Biochemist: The target is a DUF4258 domain-containing protein from Maricaulaceae.

Target sequence: MKLRLTAHAAERIGARGISTDQIKAALTDPDWTTPDPEDPVLVRYYKAMPVPDGRVLRVVARRESGEHAIVTAFFDRGARRGRSE

Starting nanobody, numbered sequentially along the chain: EVQLVESGGGLVQTGDSLRLSCAASGSDFRYNNMAWFRQAPGKQRELVARVLPFDYTNYADFAKVRFTISRDTAKQTVYLQMSSLRPEDTAVYYCAVRGRIGRYWGQGTQVTVSS

Predicted structure:
Amino acid sequence: MKLRLTAHAAERIGARGISTDQIKAALTDPDWTTPDPEDPVLVRYYKAMPVPDGRVLRVVARRESGEHAIVTAFFDRGARRGRSE
Amino acid sequence: EVQLVESGGGLVQTGDSLRLSCAASGSDFRYNNMAWFRQAPGKQRELVARVLPFDYTNYADFAKVRFTISRDTAKQTVYLQMSSLRPEDTAVYYCAVRGRIGRYWGQGTQVTVSS
């Protein structure tokens, strides 16, 4: 799987402590996906990550020239597969 | 809600090919994580293949060479092309889609491969 990030996106994602491996995990084995509500060419990929503590990673991507163009990634506190407190 | 209906199973001989179909209905089918699973008697249900958004695919190791998953978004249908079938491929094959709160399953289609 090929990934493409702009330098700006890579800086922001790295500052959040999110690795390329975590992004690849979300893209290849997501827990669920939805279209982006504001831009339907984008897809949101959601995956509960074992680090930190099963928080849900959201990766937003589109297809571009045979690769995934990563728009953003962050841990989404409002997204849960099941409830926890 | 997604509804899934599998078809295309049957009794075949070792070495034959089969194509399974899964007709999907409901909201947001095109962006769901869709997959084929199988369950042989006395065994746990196991992943065969997945198709993800933008038609990205991945396969279990046993399926990588002999099986091909594909999707026709216009028909809301996912296929599993099975080739060089062996008796160990005998199982009920289930179509699945994963939503936020869990996985939705079809009723299954039986594939039986005799020697």

Structural biologist: Every structure and every effect on binding here comes from computation rather than experiment.

Biochemist: Should I expect Y31E in the binder to leave binding intact, or change it?

Structural biologist: Change it, for the worse, the prediction says. Y31, in CDR1, has no steady contact with the target, yet with glutamate there the binder cannot be placed reliably. The contacts don't explain the loss, and the starting design remains the current lead.

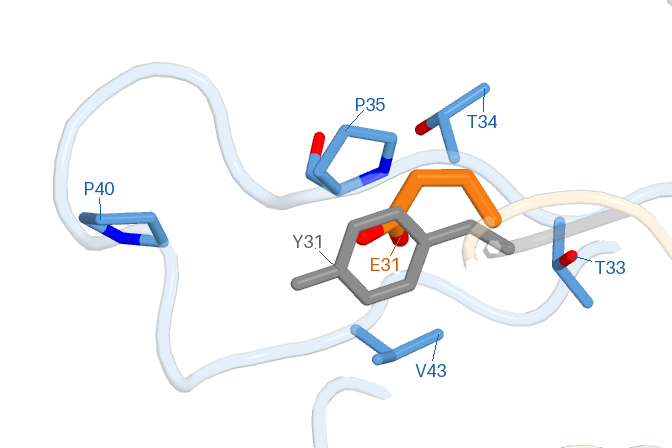
Y31E laid onto the lead's pose near target T33 and P35, with the old side chain gray, the new one orange and target residues blue. Dashes in these pictures mark polar contacts in a single prediction; the text counts only contacts that most of the models share.

Biochemist: Does L52M confer improved recognition of the target?

Structural biologist: No, predicted recognition worsens. L52, in CDR2, rests against target T28 and P30, while the mutant has no dependable binding mode. A compact, branched leucine may fit that surface better than a flexible methionine.

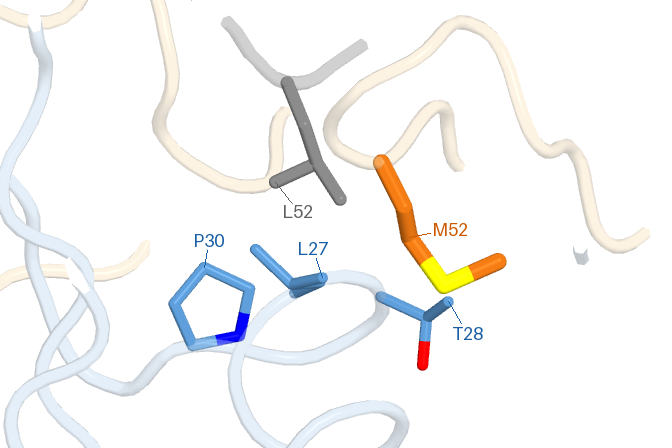
L52M beside target L27, T28 and P30.

Biochemist: Should the R98F, R100L mutant bind worse than the current lead?

Structural biologist: Yes, it is predicted to be worse. In CDR3, R98 forms a salt bridge with target D31 and a hydrogen bond to its backbone, while R100 lies against target W32. The mutant's placement is uncertain. Hydrophobic side chains cannot replace those polar bonds, but either substitution could be responsible.

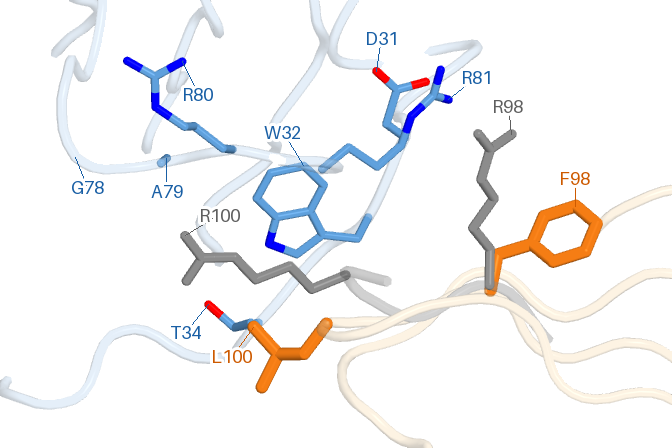
R98F and R100L laid onto the lead's pose near target D31 and W32.

Biochemist: What is your verdict on G99E: a help, a hindrance, or neither?

Structural biologist: A hindrance, as modelled. G99 in CDR3 only grazes target D31 and W32, and the glutamate mutant finds no convincing pose. A negative charge may be unwelcome so near the target's aspartate.

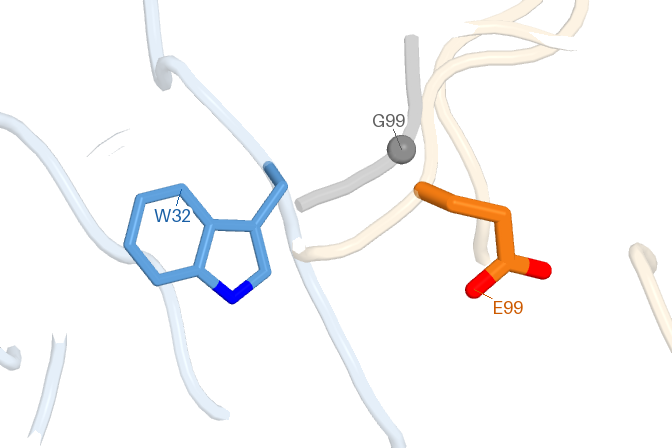
G99E near target W32.

Biochemist: After D28V and R50D, does the binder hold the target more or less avidly?

Structural biologist: Less avidly, by prediction, with no reliable pose. The binder's D28, in CDR1, has no lasting contact, but R50 in CDR2 forms a salt bridge with target D29. Reversing that charge would set two acids against each other, a plausible cause, though D28V may contribute.

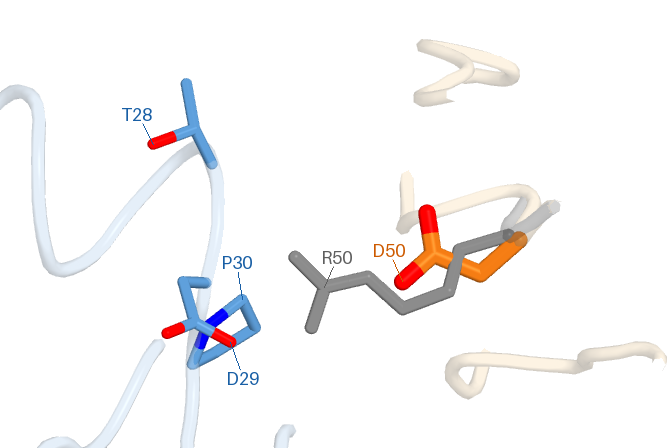
R50D laid onto the lead's pose beside target T28, D29 and P30.

Biochemist: Should Y31I with R100E go into affinity maturation?

Structural biologist: No; the pair is expected to undermine binding. Y31 has no steady partner, R100 leans on target W32, and the mutant cannot be positioned with confidence. Glutamate probably suits a tryptophan's electron-rich ring less well than arginine does, but the two effects cannot be separated.

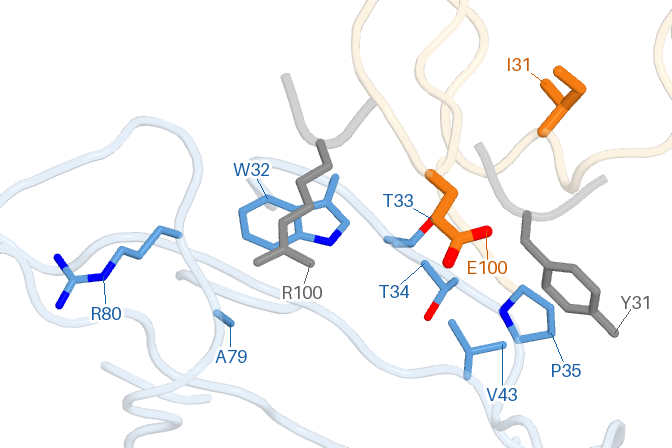
Y31I and R100E laid onto the lead's pose near target W32, T33 and P35.

Biochemist: Would F54L leave binding intact, or change it?

Structural biologist: Change it, for the worse, in the model. F54 in CDR2 nestles against target V43, R62 and R63, and its backbone hydrogen-bonds to R63. With leucine the pose is unresolved. A broad aromatic ring may cover these strand residues better than a smaller aliphatic group.

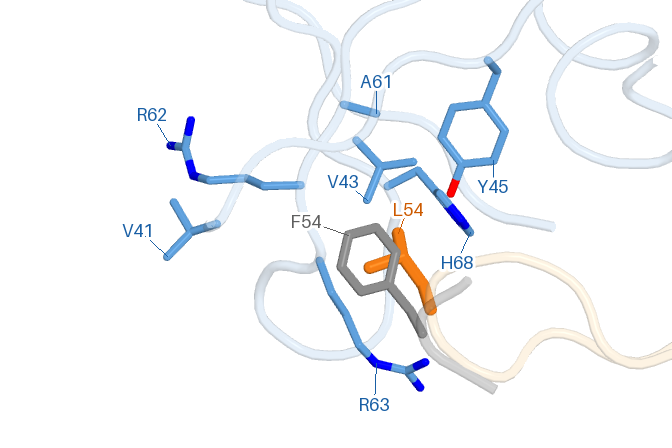
F54L laid onto the lead's pose among target V43, R62 and R63.

Biochemist: Does Y31N improve recognition?

Structural biologist: No, computed recognition worsens, and no trustworthy pose emerges. Asparagine is neutral, so added negative charge cannot be the whole problem at this position. Something about the tyrosine seems useful despite its lack of steady contacts.

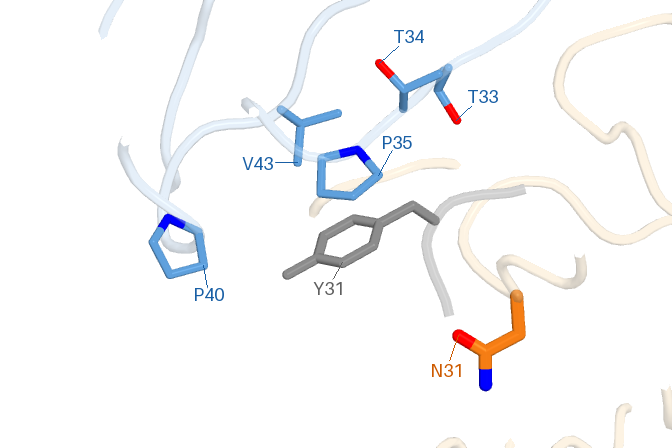
Y31N laid onto the lead's pose near target T33, P35 and V43.

Biochemist: In deciding what to keep, should I expect the R98N mutant to bind worse than the current lead?

Structural biologist: Yes, worse, according to the prediction. Asparagine is shorter and uncharged, so it cannot reproduce R98's salt bridge to target D31, and the binder's position becomes doubtful. This design appears to rely on that arginine.

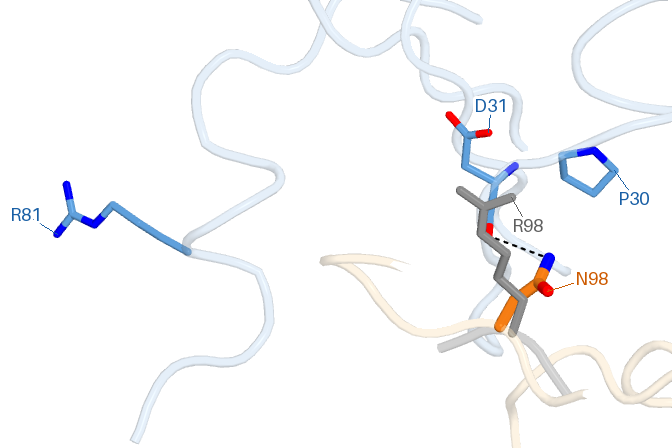
R98N near target P30, D31 and R81.

Biochemist: Is R100Y a help, a hindrance, or neither?

Structural biologist: A predicted hindrance. Tyrosine could in principle stack on target W32, where R100 rests, but the mutant has no well-defined pose. Arginine's reach or charge may matter more here than an aromatic ring.

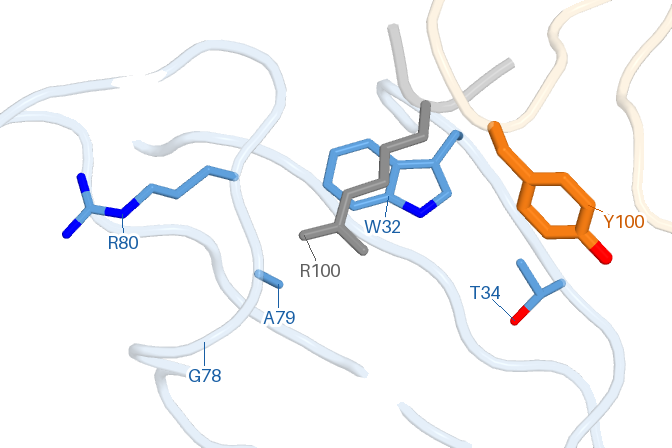
R100Y laid onto the lead's pose near target W32, G78 and A79.

Biochemist: After Y31S, is binding more or less avid?

Structural biologist: Less avid, the calculation suggests, with the complex again uncertain. Every replacement for Y31 so far removes a large ring, which might support the loop's shape, but its contacts offer no explanation.

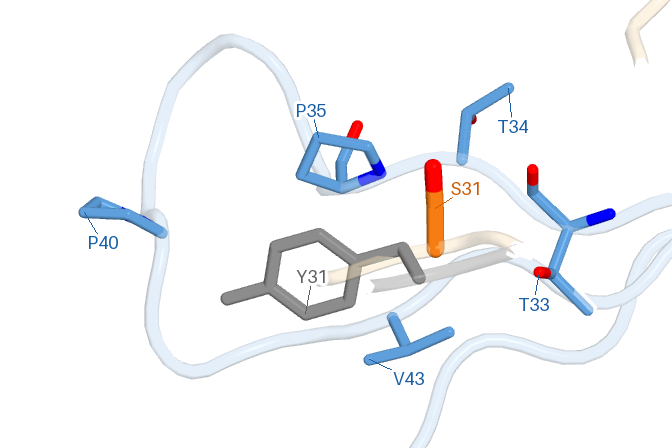
Y31S laid onto the lead's pose near target T33, T34 and P35.

Biochemist: Should R98K go forward for maturation?

Structural biologist: No; it is predicted to weaken binding, and it yields no secure pose. Lysine keeps the positive charge, so charge alone seems insufficient. In this design, arginine's branched tip may be what engages both the side chain and backbone of target D31. The starting design is still the current lead.

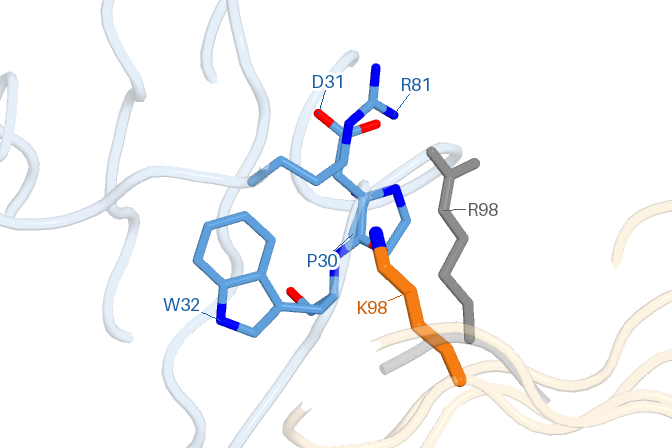
R98K laid onto the lead's pose near target P30, D31 and W32.

Biochemist: Should I expect N33V with Y56F to leave binding intact, or change it?

Structural biologist: Change it, for the better, as modelled. In CDR1, N33 only brushes target P30 and T33, whereas V33 settles against P30. In CDR2, Y56 touches target M1 and H68, whereas F56 lies against R63, G66, E67 and H68. Valine offers proline a nonpolar partner, and losing the hydroxyl may let the ring seat differently. Neither can take the credit alone, and both enter the current lead.

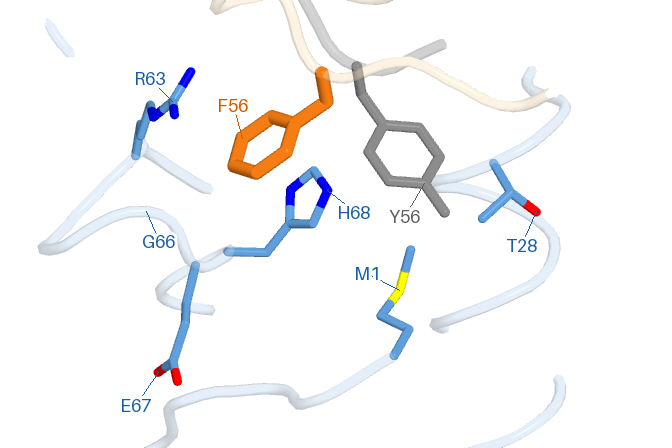
Y56F among target M1, R63, G66, E67 and H68.

Biochemist: Do P53I and D55W confer improved recognition?

Structural biologist: No, predicted recognition worsens greatly. In CDR2, P53 fits against target T33, V43 and Y45, while D55 just skims R63. The mutant has no credible pose. Losing proline could loosen the turn, and tryptophan could crowd it, but I cannot apportion the damage. Neither is kept.

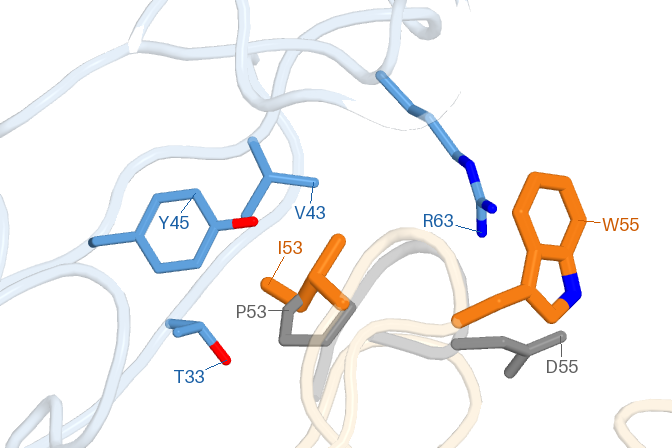
P53I and D55W laid onto the lead's pose near target T33, V43, Y45 and R63.

Biochemist: Should the N58S mutant bind worse than the current lead?

Structural biologist: Yes, it is computed to bind worse. N58 in CDR2 hydrogen-bonds to the backbone of target T28, which lies in a helix, while S58 makes no lasting contact. Serine is probably too short to reach, and asparagine stays.

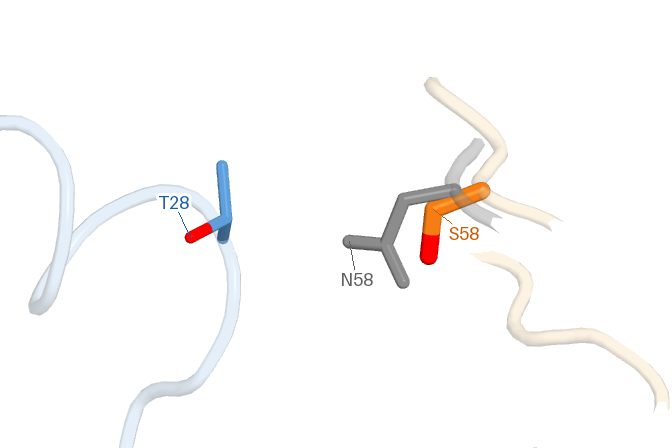
N58S beside target T28.

Biochemist: And your verdict on G99K: help, hindrance, or neither?

Structural biologist: A help, by prediction, and it joins the current lead. Like glycine, K99 only grazes target D31 and W32, so no new contact explains the gain. Since glutamate here fares worse in the starting design, a longer-range attraction to the target's nearby acidic residues is a reasonable guess.

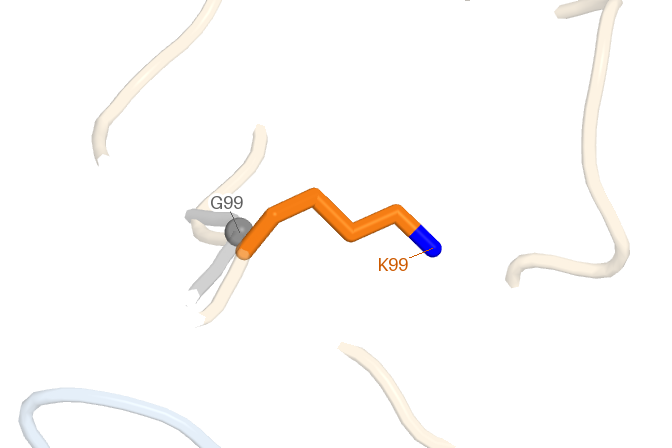
G99K, with no target residue close enough to be drawn.

Biochemist: After R98N in this background, does the binder hold the target more or less avidly?

Structural biologist: More avidly, the model suggests, so it is kept. In the lead it replaces, R98 forms a salt bridge with target D29 and a hydrogen bond to the backbone of P30. N98 gives up the salt bridge but keeps that hydrogen bond, and R100 gains one to the backbone of target G78. The same substitution hurts the starting design, so context matters. K99 may make the charge at 98 dispensable, though V33 and F56 also distinguish the two backgrounds.

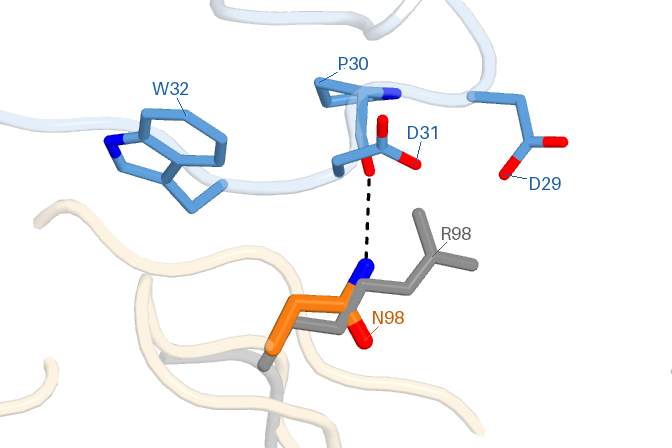
R98N near target D29, P30, D31 and W32.

Biochemist: Should F54L with N98S go into the maturation round?

Structural biologist: No; together they are expected to undermine binding. L54 retains phenylalanine's contacts with target V43, R62 and R63, but S98 loses the hydrogen bond to P30 and only glances off D31. Elsewhere, P53 loses touch with target Y45, and R100 loses its bond to G78. Serine may be too short, yet F54L alone is unfavorable in the starting design, so both are suspect.

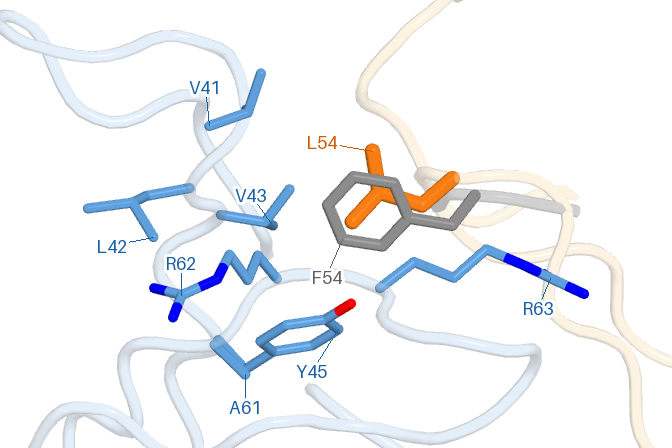
F54L among target V43, Y45, R62 and R63.

Biochemist: Which design comes out best overall?

Structural biologist: The one carrying N33V, Y56F, R98N and G99K. It is predicted to bind far better than the starting nanobody, with a confidently modelled interface.

Final sequence: EVQLVESGGGLVQTGDSLRLSCAASGSDFRYNVMAWFRQAPGKQRELVARVLPFDFTNYADFAKVRFTISRDTAKQTVYLQMSSLRPEDTAVYYCAVNKRIGRYWGQGTQVTVSS

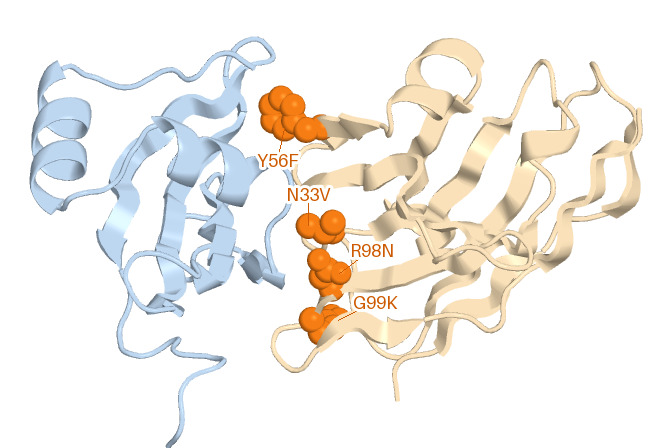
The final complex, with the target pale blue, the binder pale orange and side chains that differ from the start as orange spheres.

Biochemist: What does this target want from a binder?

Structural biologist: The predictions favor a snug, largely nonpolar CDR2 surface: L52 against target T28 and P30, P53 against T33, V43 and Y45, and aromatic rings at 54 and 56 around target R63. Flanking these, R50 supplies a positive partner for target D29, and N58 an amide that reaches the backbone of T28.

In CDR1, they favor V33 against target P30, a change seen only together with F56. They also favor keeping Y31, which in the final model touches target P35 and hydrogen-bonds to T33 through its own backbone.

In CDR3, they favor lysine at 99 and arginine at 100, which lies against target W32 and A79 and forms hydrogen bonds with G78 and R81. Position 98 seems to need a hydrogen-bond donor suited to its surroundings: arginine in the starting design, asparagine facing target P30 once the other substitutions are present.

They argue against acidic residues at 31 and 99, and probably at 50 and 100, against trimming Y31, F54 or N58, and against disturbing the CDR2 turn around P53. Even conservative swaps such as L52M and R98K carry a predicted cost in the starting design.